Side-chain substitutions in a minibinder against a Clostridiaceae protein

The target was a predicted glycosyl hydrolase from Clostridiaceae, possibly represented here by only part of the full protein. Its site combined a short helical stretch, bearing leucines, threonines and a phenylalanine, with neighboring charged loop residues. All structures and outcomes below were computed, and no affinity was measured.

Target sequence: MSYTIRAGDTLYGIALKYNTNVQTLLFLNPTINPFFLVVGDAICVPRRRRPPCPNGFYYTVQSGDTLYSIARRYNVSVREIQNANPSLDPFNLIVGDVLCIPRRQISCPGGRVHTVNERDTLLTLATTYNVSFNALSEANPDVDFDNLRVGQQICIPPFTPSISCPGGRTYIIRRGDTLSSIAENFVVSATEILKLNPTLAPGEFVEGILICLPEEAPV

Starting binder, 64 residues: GSDVDKLSPDEKKLYAKSMRELINLLKYDYGVETDEEAERIIKESDFYQGAIMQYIEYMRRKKQ

A model of the two together, with the target as the first chain:
Amino acid sequence: MSYTIRAGDTLYGIALKYNTNVQTLLFLNPTINPFFLVVGDAICVPRRRRPPCPNGFYYTVQSGDTLYSIARRYNVSVREIQNANPSLDPFNLIVGDVLCIPRRQISCPGGRVHTVNERDTLLTLATTYNVSFNALSEANPDVDFDNLRVGQQICIPPFTPSISCPGGRTYIIRRGDTLSSIAENFVVSATEILKLNPTLAPGEFVEGILICLPEEAPV
Amino acid sequence: GSDVDKLSPDEKKLYAKSMRELINLLKYDYGVETDEEAERIIKESDFYQGAIMQYIEYMRRKKQ
């Protein structure tokens, strides 16, 4: 992708911005003079990658955000956000940028932690993770699902009974299963399995996941 | 379908809201191109229709 050089840029600063290094930028731009960047010139940069966020969650900058407003919302300091996002320009916060907000994941024994985004609702969470509304509510007793906030953590409980399967057939995926092997073993159509489980891509079949099965196909 | 026709006026509004939420999920998270295609998938899916009806029942119980 292309980046237009601005006043005050250095290759080091640009490399931080795109989560890369000066050596990669020089490889991508073999004619560039690293000691004399020309404002207005376009250079090749790698596709921006998300900052590492091992002890935090990702937040997408919204219109009207500042580092102060984000820090207050998530009970962290501006300095902590800057330390977690070393390529961040604190004076030029861009709508749509993804930030690491450094905080500890909530406890969710046996399950997974989901970080709320701007389109999440109780319905979309339940359908995405194939968990019941009651199980989500019980796993998160302090969460008001009518007023979810971006960046809020939700515990997705393990092996929760799914939203009721039409026809009543369920199956918990076992080690080594594939969509094709499940379809063959249960004498059903793989296409019908996908229709009944639209939140699962074929590569997302993992041990322990509950799926809906159609009624047996006539053979 | 006939199950939607049995909903109260407030529940019909909740069904419409739920359809919009799932249309957005399919378009923005699963790459479905149009509202019409997303709506068709949701209406033809026993899973999504079941999810909406269970959500309406959950919300009905929550009000009590």

The binder met the site with two helices. On helix 2, E21 hydrogen-bonded to target T121, L22 and L25 lay against target L123 and T124, and Y28 and D29 met target R119. On helix 4, F47 rested on target T127, while Q54, Y55 and Y58 gathered around target F133 and K62 paired with target D146. This design was the first running best, the one from which each mutant was made and against which it was judged.

The first mutant changed D to Q at position 46 and Y to D at position 48, both on helix 4. D46 had no persistent contact, and Y48 only grazed target T127. Predicted binding strength was far lower than for the running best, and the binder could not be placed reliably. Such light contacts did not explain the loss, though Y48 may have supported the binder's own fold.

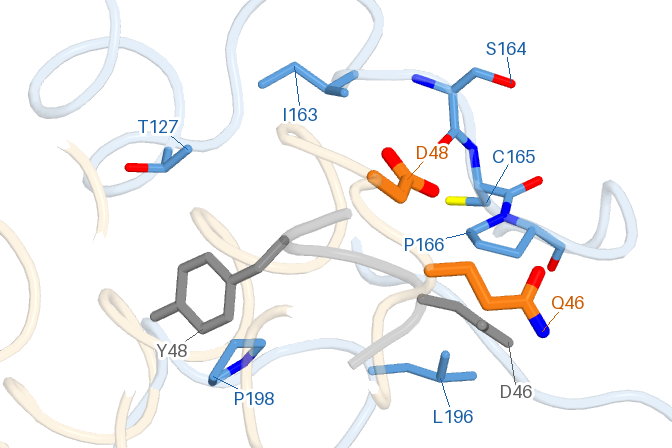
Substitutions at binder positions 46 and 48, overlaid on the earlier pose near target T127 and P198, with old side chains gray, new ones orange and target residues blue. Here and below, any dashes link polar atoms that lie close in one sampled model; the text goes by what most predictions agree on, which may be fewer bonds.

The second mutant changed L to F at position 25, F to V at position 47 and Y to I at position 55. The old residues touched target T124, target T127 and the target's L122, L123 and F133 patch, respectively. The computed verdict was strongly unfavorable, with no dependable pose. Removing two aromatic rings while enlarging a leucine probably spoiled the fit.

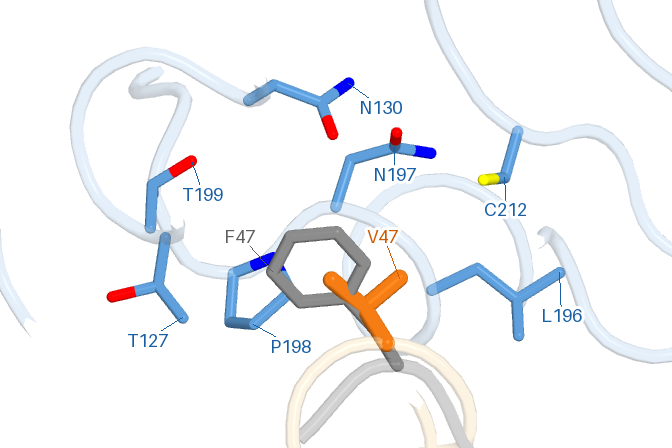
F to V at binder position 47, overlaid on the earlier pose near target T127 and N130.

Next came L to H at position 25, which lay against target T124, with Y to D at position 48, at the edge of target T127. Predicted affinity fell steeply. H25 kept its contact and hydrogen-bonded to target T128, but D48 had no lasting partner, the binder moved, and its Y55 left target L123. The new bond apparently could not offset the loss of two largely nonpolar side chains.

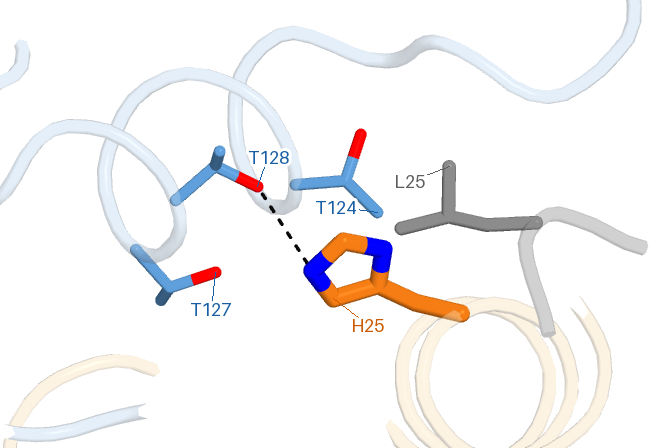
L to H at binder position 25, with target T124, T127 and T128.

The fourth mutant changed D to E at position 29, the salt-bridge partner of target R119, and Y to P at position 48, beside target T127. The modelled effect was strongly negative, and no convincing complex emerged. Glutamate preserved the charge, whereas proline lacks the backbone NH that a helix uses, making it the likelier cause.

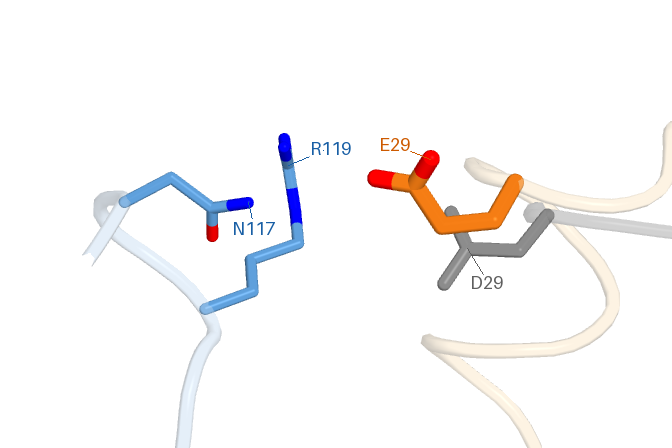
D to E at binder position 29, with target N117 and R119.

Three substitutions on helix 2 followed: L to H at position 22, L to R at position 25 and Y to F at position 28. The old residues lay on target L123, T124 and R119, respectively. Expected affinity dropped sharply, and the binder's placement became uncertain. Exchanging both leucines for polar residues plausibly removed the surface that covered the target helix.

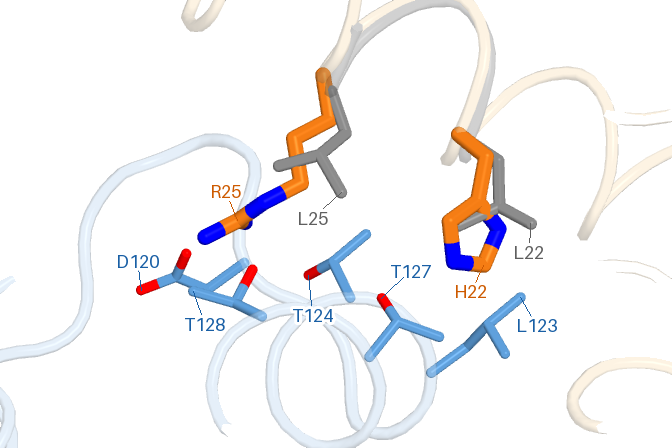
L to H at binder position 22 and L to R at position 25, overlaid on the earlier pose near target L123 and T124.

The sixth mutant changed E to L at position 21, hydrogen-bonded to target T121, and L to M at position 25, next to target T124. Predicted binding was much weaker than for the running best. Both new residues touched the same partners in a shifted pose, but leucine could not bond to the threonine. That loss may have mattered, as may the greater flexibility of methionine.

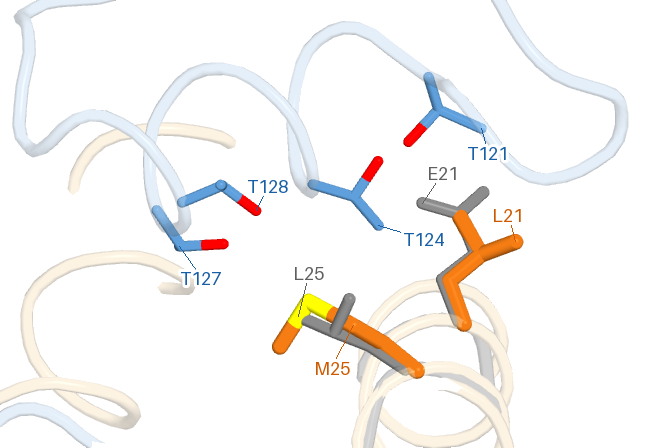
E to L at binder position 21 and L to M at position 25, with target T121 and T124.

On helix 4, the next mutant changed F to H at position 47, over target T127, and Q to M at position 54, against target F133. The computed verdict was unfavorable. As the binder moved, H47 hydrogen-bonded to the backbone of target T127 and reached target G203, while M54 traded F133 for target L200, A201 and P202. The added contacts evidently did not compensate, perhaps because position 54 had left the phenylalanine.

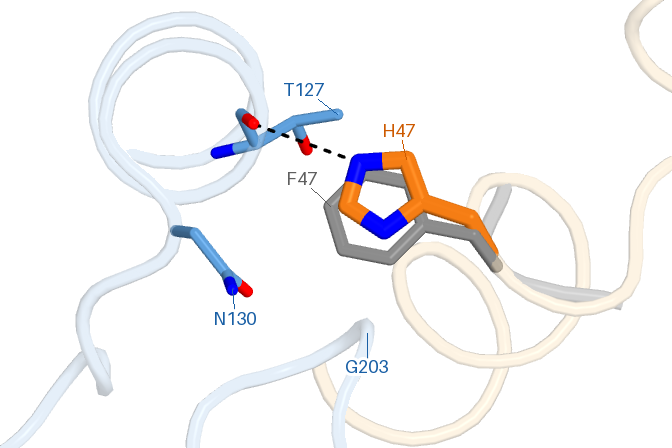
F to H at binder position 47, with target T127, N130 and G203.

The eighth mutant changed L to V at position 25, on target T124, and Y to H at position 55, on target L122, L123 and F133. Predicted affinity fell. The pose shifted, with V25 still on T124 but H55 no longer reaching L122. Two smaller side chains probably filled the interface less completely.

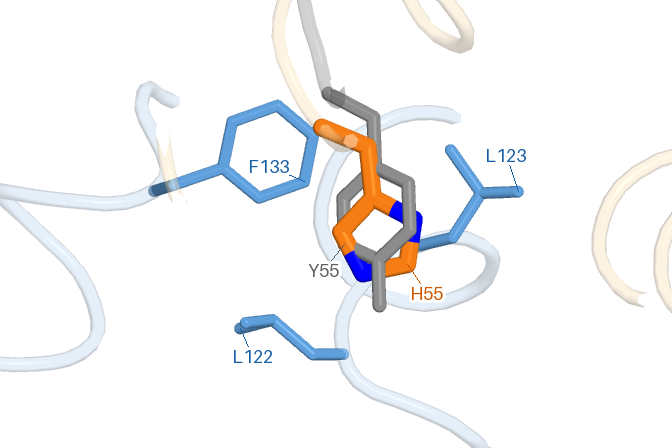
Y to H at binder position 55, with target L122, L123 and F133.

The ninth changed E to W at position 21, A to M at position 51 and Y to V at position 55. E21 bonded to target T121, A51 lightly brushed target L123, T127 and F133, and Y55 covered the leucine and phenylalanine patch. The modelled effect was severely negative, leaving no reliable pose. Methionine may have crowded a space suited to alanine, although the other substitutions also removed established contacts.

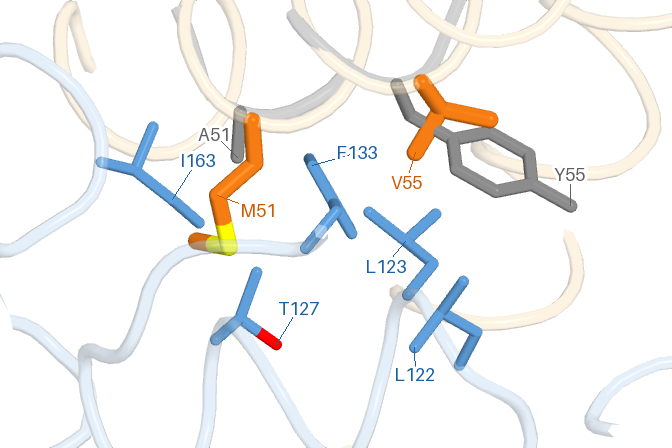
A to M at binder position 51 and Y to V at position 55, overlaid on the earlier pose near target L123, T127 and F133.

The tenth mutant changed Y to T at position 30, which skimmed target T128, and K to H at position 62, which paired with target D146. Expected affinity was essentially preserved, and neither substitution was kept. In the shifted complex, T30 had no regular contact and H62 only grazed target N134. The salt bridge thus seemed dispensable, as exposed ion pairs often are.

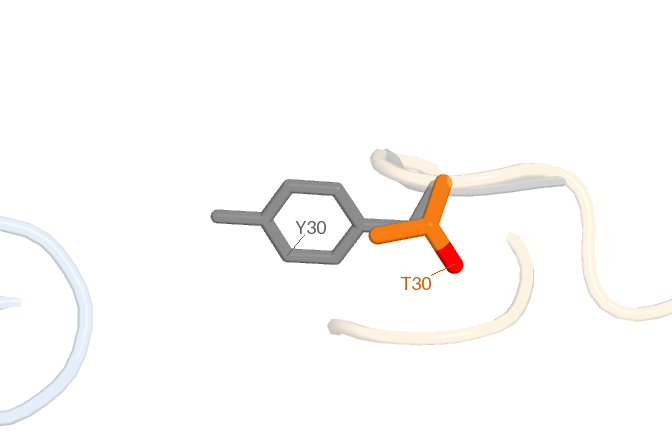
Y to T at binder position 30, with no target residue near enough to be drawn.

Two tyrosines were replaced next: Y to S at position 28, against target R119, and Y to L at position 58, against target L122, F133 and N134. Predicted binding was about level with the running best, which was retained. S28 scarcely reached R119, and L58 kept only F133. The binder also moved, separating its D29 from target R119 and its Y55 from target L123. The contacts did not explain this tolerance, though leucine may have supplied enough cover for F133.

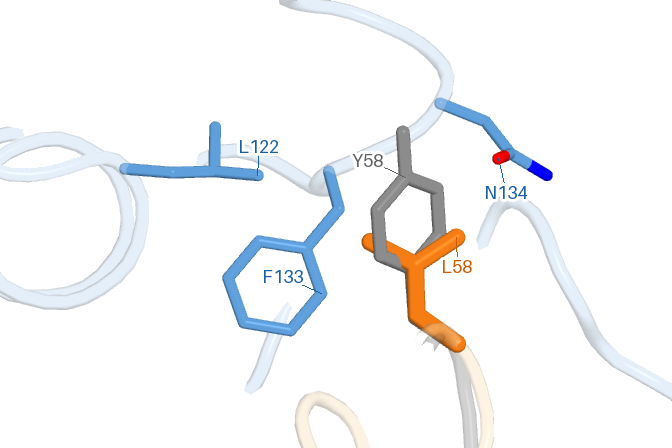
Y to L at binder position 58, with target L122, F133 and N134.

The twelfth mutant changed E to Q at position 33, a loop residue with no lasting target contact, and F to Y at position 47, on target T127. The computed verdict was favorable, and both substitutions entered the running best. Q33 remained uninvolved. In an adjusted pose, Y47 hydrogen-bonded to the backbone of target T127 and packed against that residue and target N130, P202 and G203. Although not tested alone, tyrosine was the likelier contributor. Histidine had bonded to the same backbone in a weaker mutant, so the larger ring, or keeping binder Q54, probably mattered too.

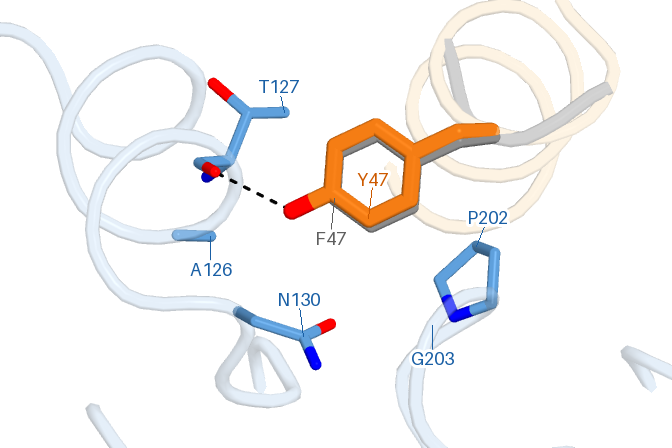
F to Y at binder position 47, with target T127, N130, P202 and G203.

From this design, the next mutant changed L to F at position 22, Y to I at position 55 and R to G at position 60. L22 touched target L123 and T127, Y55 covered its usual patch, and R60 sat near the like charge of target K195. Predicted affinity fell a long way. F22 kept its partners, but I55 lost target L122, and the shift cost binder Q54 its contact with target F133 and its bond to the target L200 backbone. Any relief of repulsion was apparently outweighed, perhaps by poorer packing or a helix loosened by glycine.

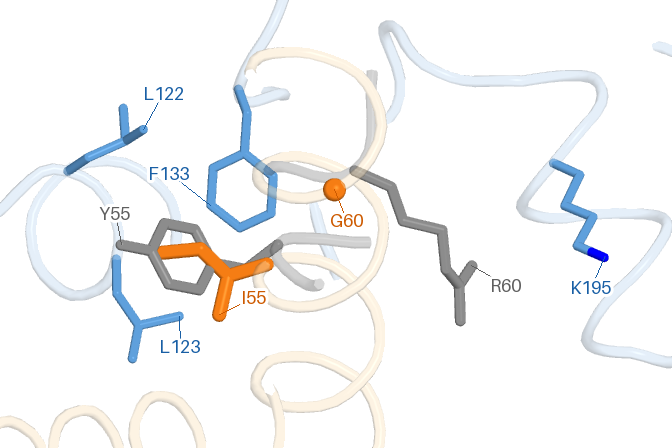
Y to I at binder position 55 and R to G at position 60, with target L122, L123, F133 and K195.

The fourteenth mutant changed S to T at position 18, E to Q at position 21 and R to L at position 61. S18 brushed target L123, E21 bonded to target T121, and R61 bonded to the backbone of target K195. The modelled effect was negative. T18 packed against L123 and Q21 kept the bond, while L61 lay on target T191 and K195 without bonding. Binder Q54 again lost target F133 and L200, and binder E57 left K195, suggesting that arginine had helped seat helix 4.

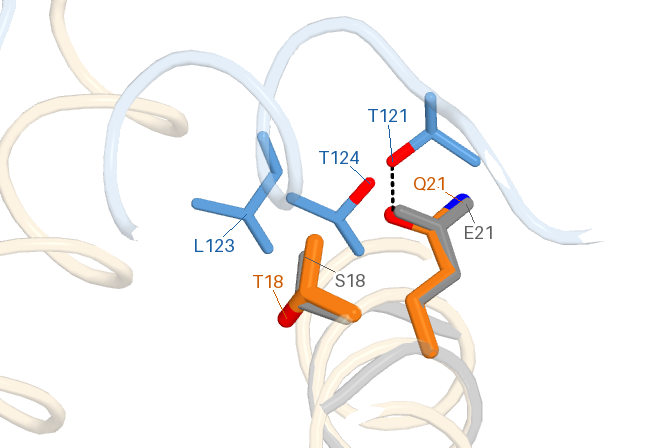
S to T at binder position 18 and E to Q at position 21, with target T121, L123 and T124.

Another mutant changed Y to Q at position 55, E to G at position 57 and K to R at position 62. The old residues met the target's L122, L123 and F133 patch, its K195 and its D146, respectively. Expected affinity declined. R62 preserved the salt bridge, but Q55 lost L122, G57 had no steady partner, and binder Q54 left target L194 as the pose moved. Reduced packing along helix 4 was a reasonable explanation.

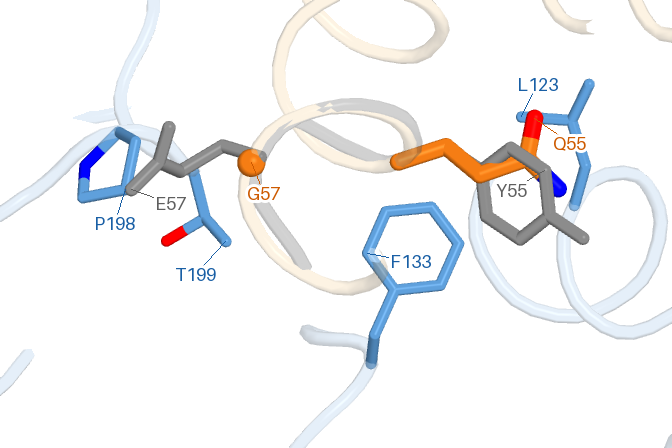
Y to Q at binder position 55 and E to G at position 57, with target L123, F133, P198 and T199.

The sixteenth mutant changed D to E at position 46, G to A at position 50 and E to L at position 57. D46 just reached target S180, G50 grazed target L194 and P202, and E57 lay against target K195. Predicted binding was stronger than for the running best, and all three were carried forward. The longer E46 hydrogen-bonded to both the backbone and side chain of S180, A50 packed against L194 and P202, and L57 covered L194 as well as K195. Each plausibly closed a small gap, and alanine also favors helices, but their contributions were not separated.

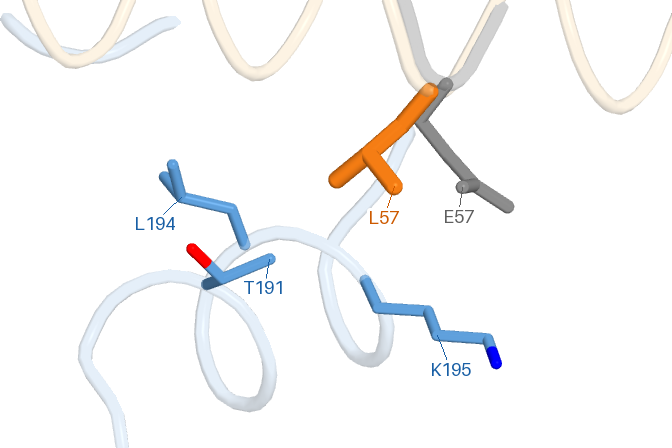
E to L at binder position 57, with target T191, L194 and K195.

The seventeenth mutant changed E to S at position 21, M to Q at position 53 and R to Y at position 61. E21 bonded to target T121, M53 skimmed target T191 and L194, and R61 bonded to the target K195 backbone. The computed verdict was strongly unfavorable. Q53 bonded to target S180 and the target L179 backbone, but S21 barely reached T121, and Y61 only packed on T191 and K195. The binder moved, weakening the hold of its E46 on target S180, A50 on target P202 and Q54 on target L200. The new bonds seemed to come at the expense of several existing interactions.

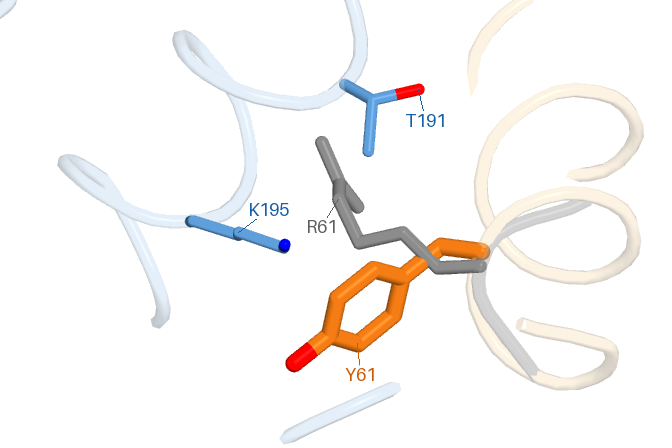
R to Y at binder position 61, with target T191 and K195.

The sixteenth mutant was therefore the best overall, with a confidently modelled interface and far better predicted binding than the start. It carried Q33, E46, Y47, A50 and L57.

Final binder: GSDVDKLSPDEKKLYAKSMRELINLLKYDYGVQTDEEAERIIKESEYYQAAIMQYILYMRRKKQ

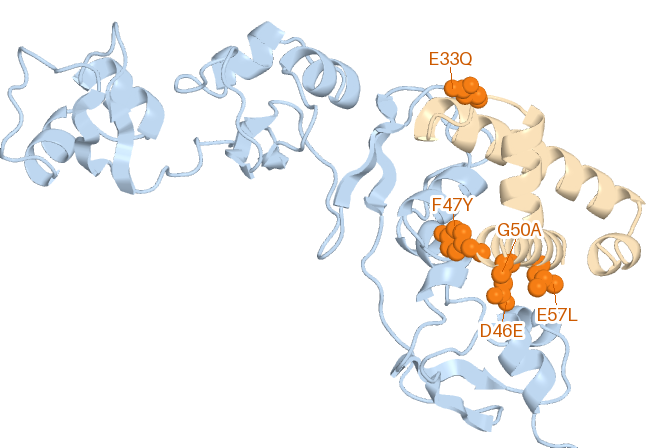
The whole final complex, with the target pale blue, the binder pale orange and side chains that differ from the start as orange spheres.

The predictions favored a binder whose helix 4 bridged two parts of the target. On one side, Y55 covered target L122, L123 and F133, and Y47 combined ring packing with a bond to the target T127 backbone. On the other, a small A50 and a larger nonpolar L57 covered target L194 and its neighbors, with Q54 spanning target F133, L194, L200 and P202. Helix 2 was best served by leucines at positions 22 and 25, against target L123, T127 and T124. Long polar side chains were preferred where they could hydrogen-bond: E21 to target T121, E46 to target S180 and R61 to the target K195 backbone. The salt bridges to target R119 and D146 appeared less important, and binder positions 28, 30, 58 and 62 tolerated change.

The predictions argued against replacing binder L25, Y48 or Y55, introducing proline or glycine into helix 4, and giving up the hydrogen bonds at positions 21 and 61. Since every mutant combined substitutions, these preferences remained inferences. The predicted gains came with modest extensions of contact that left the central packing in place.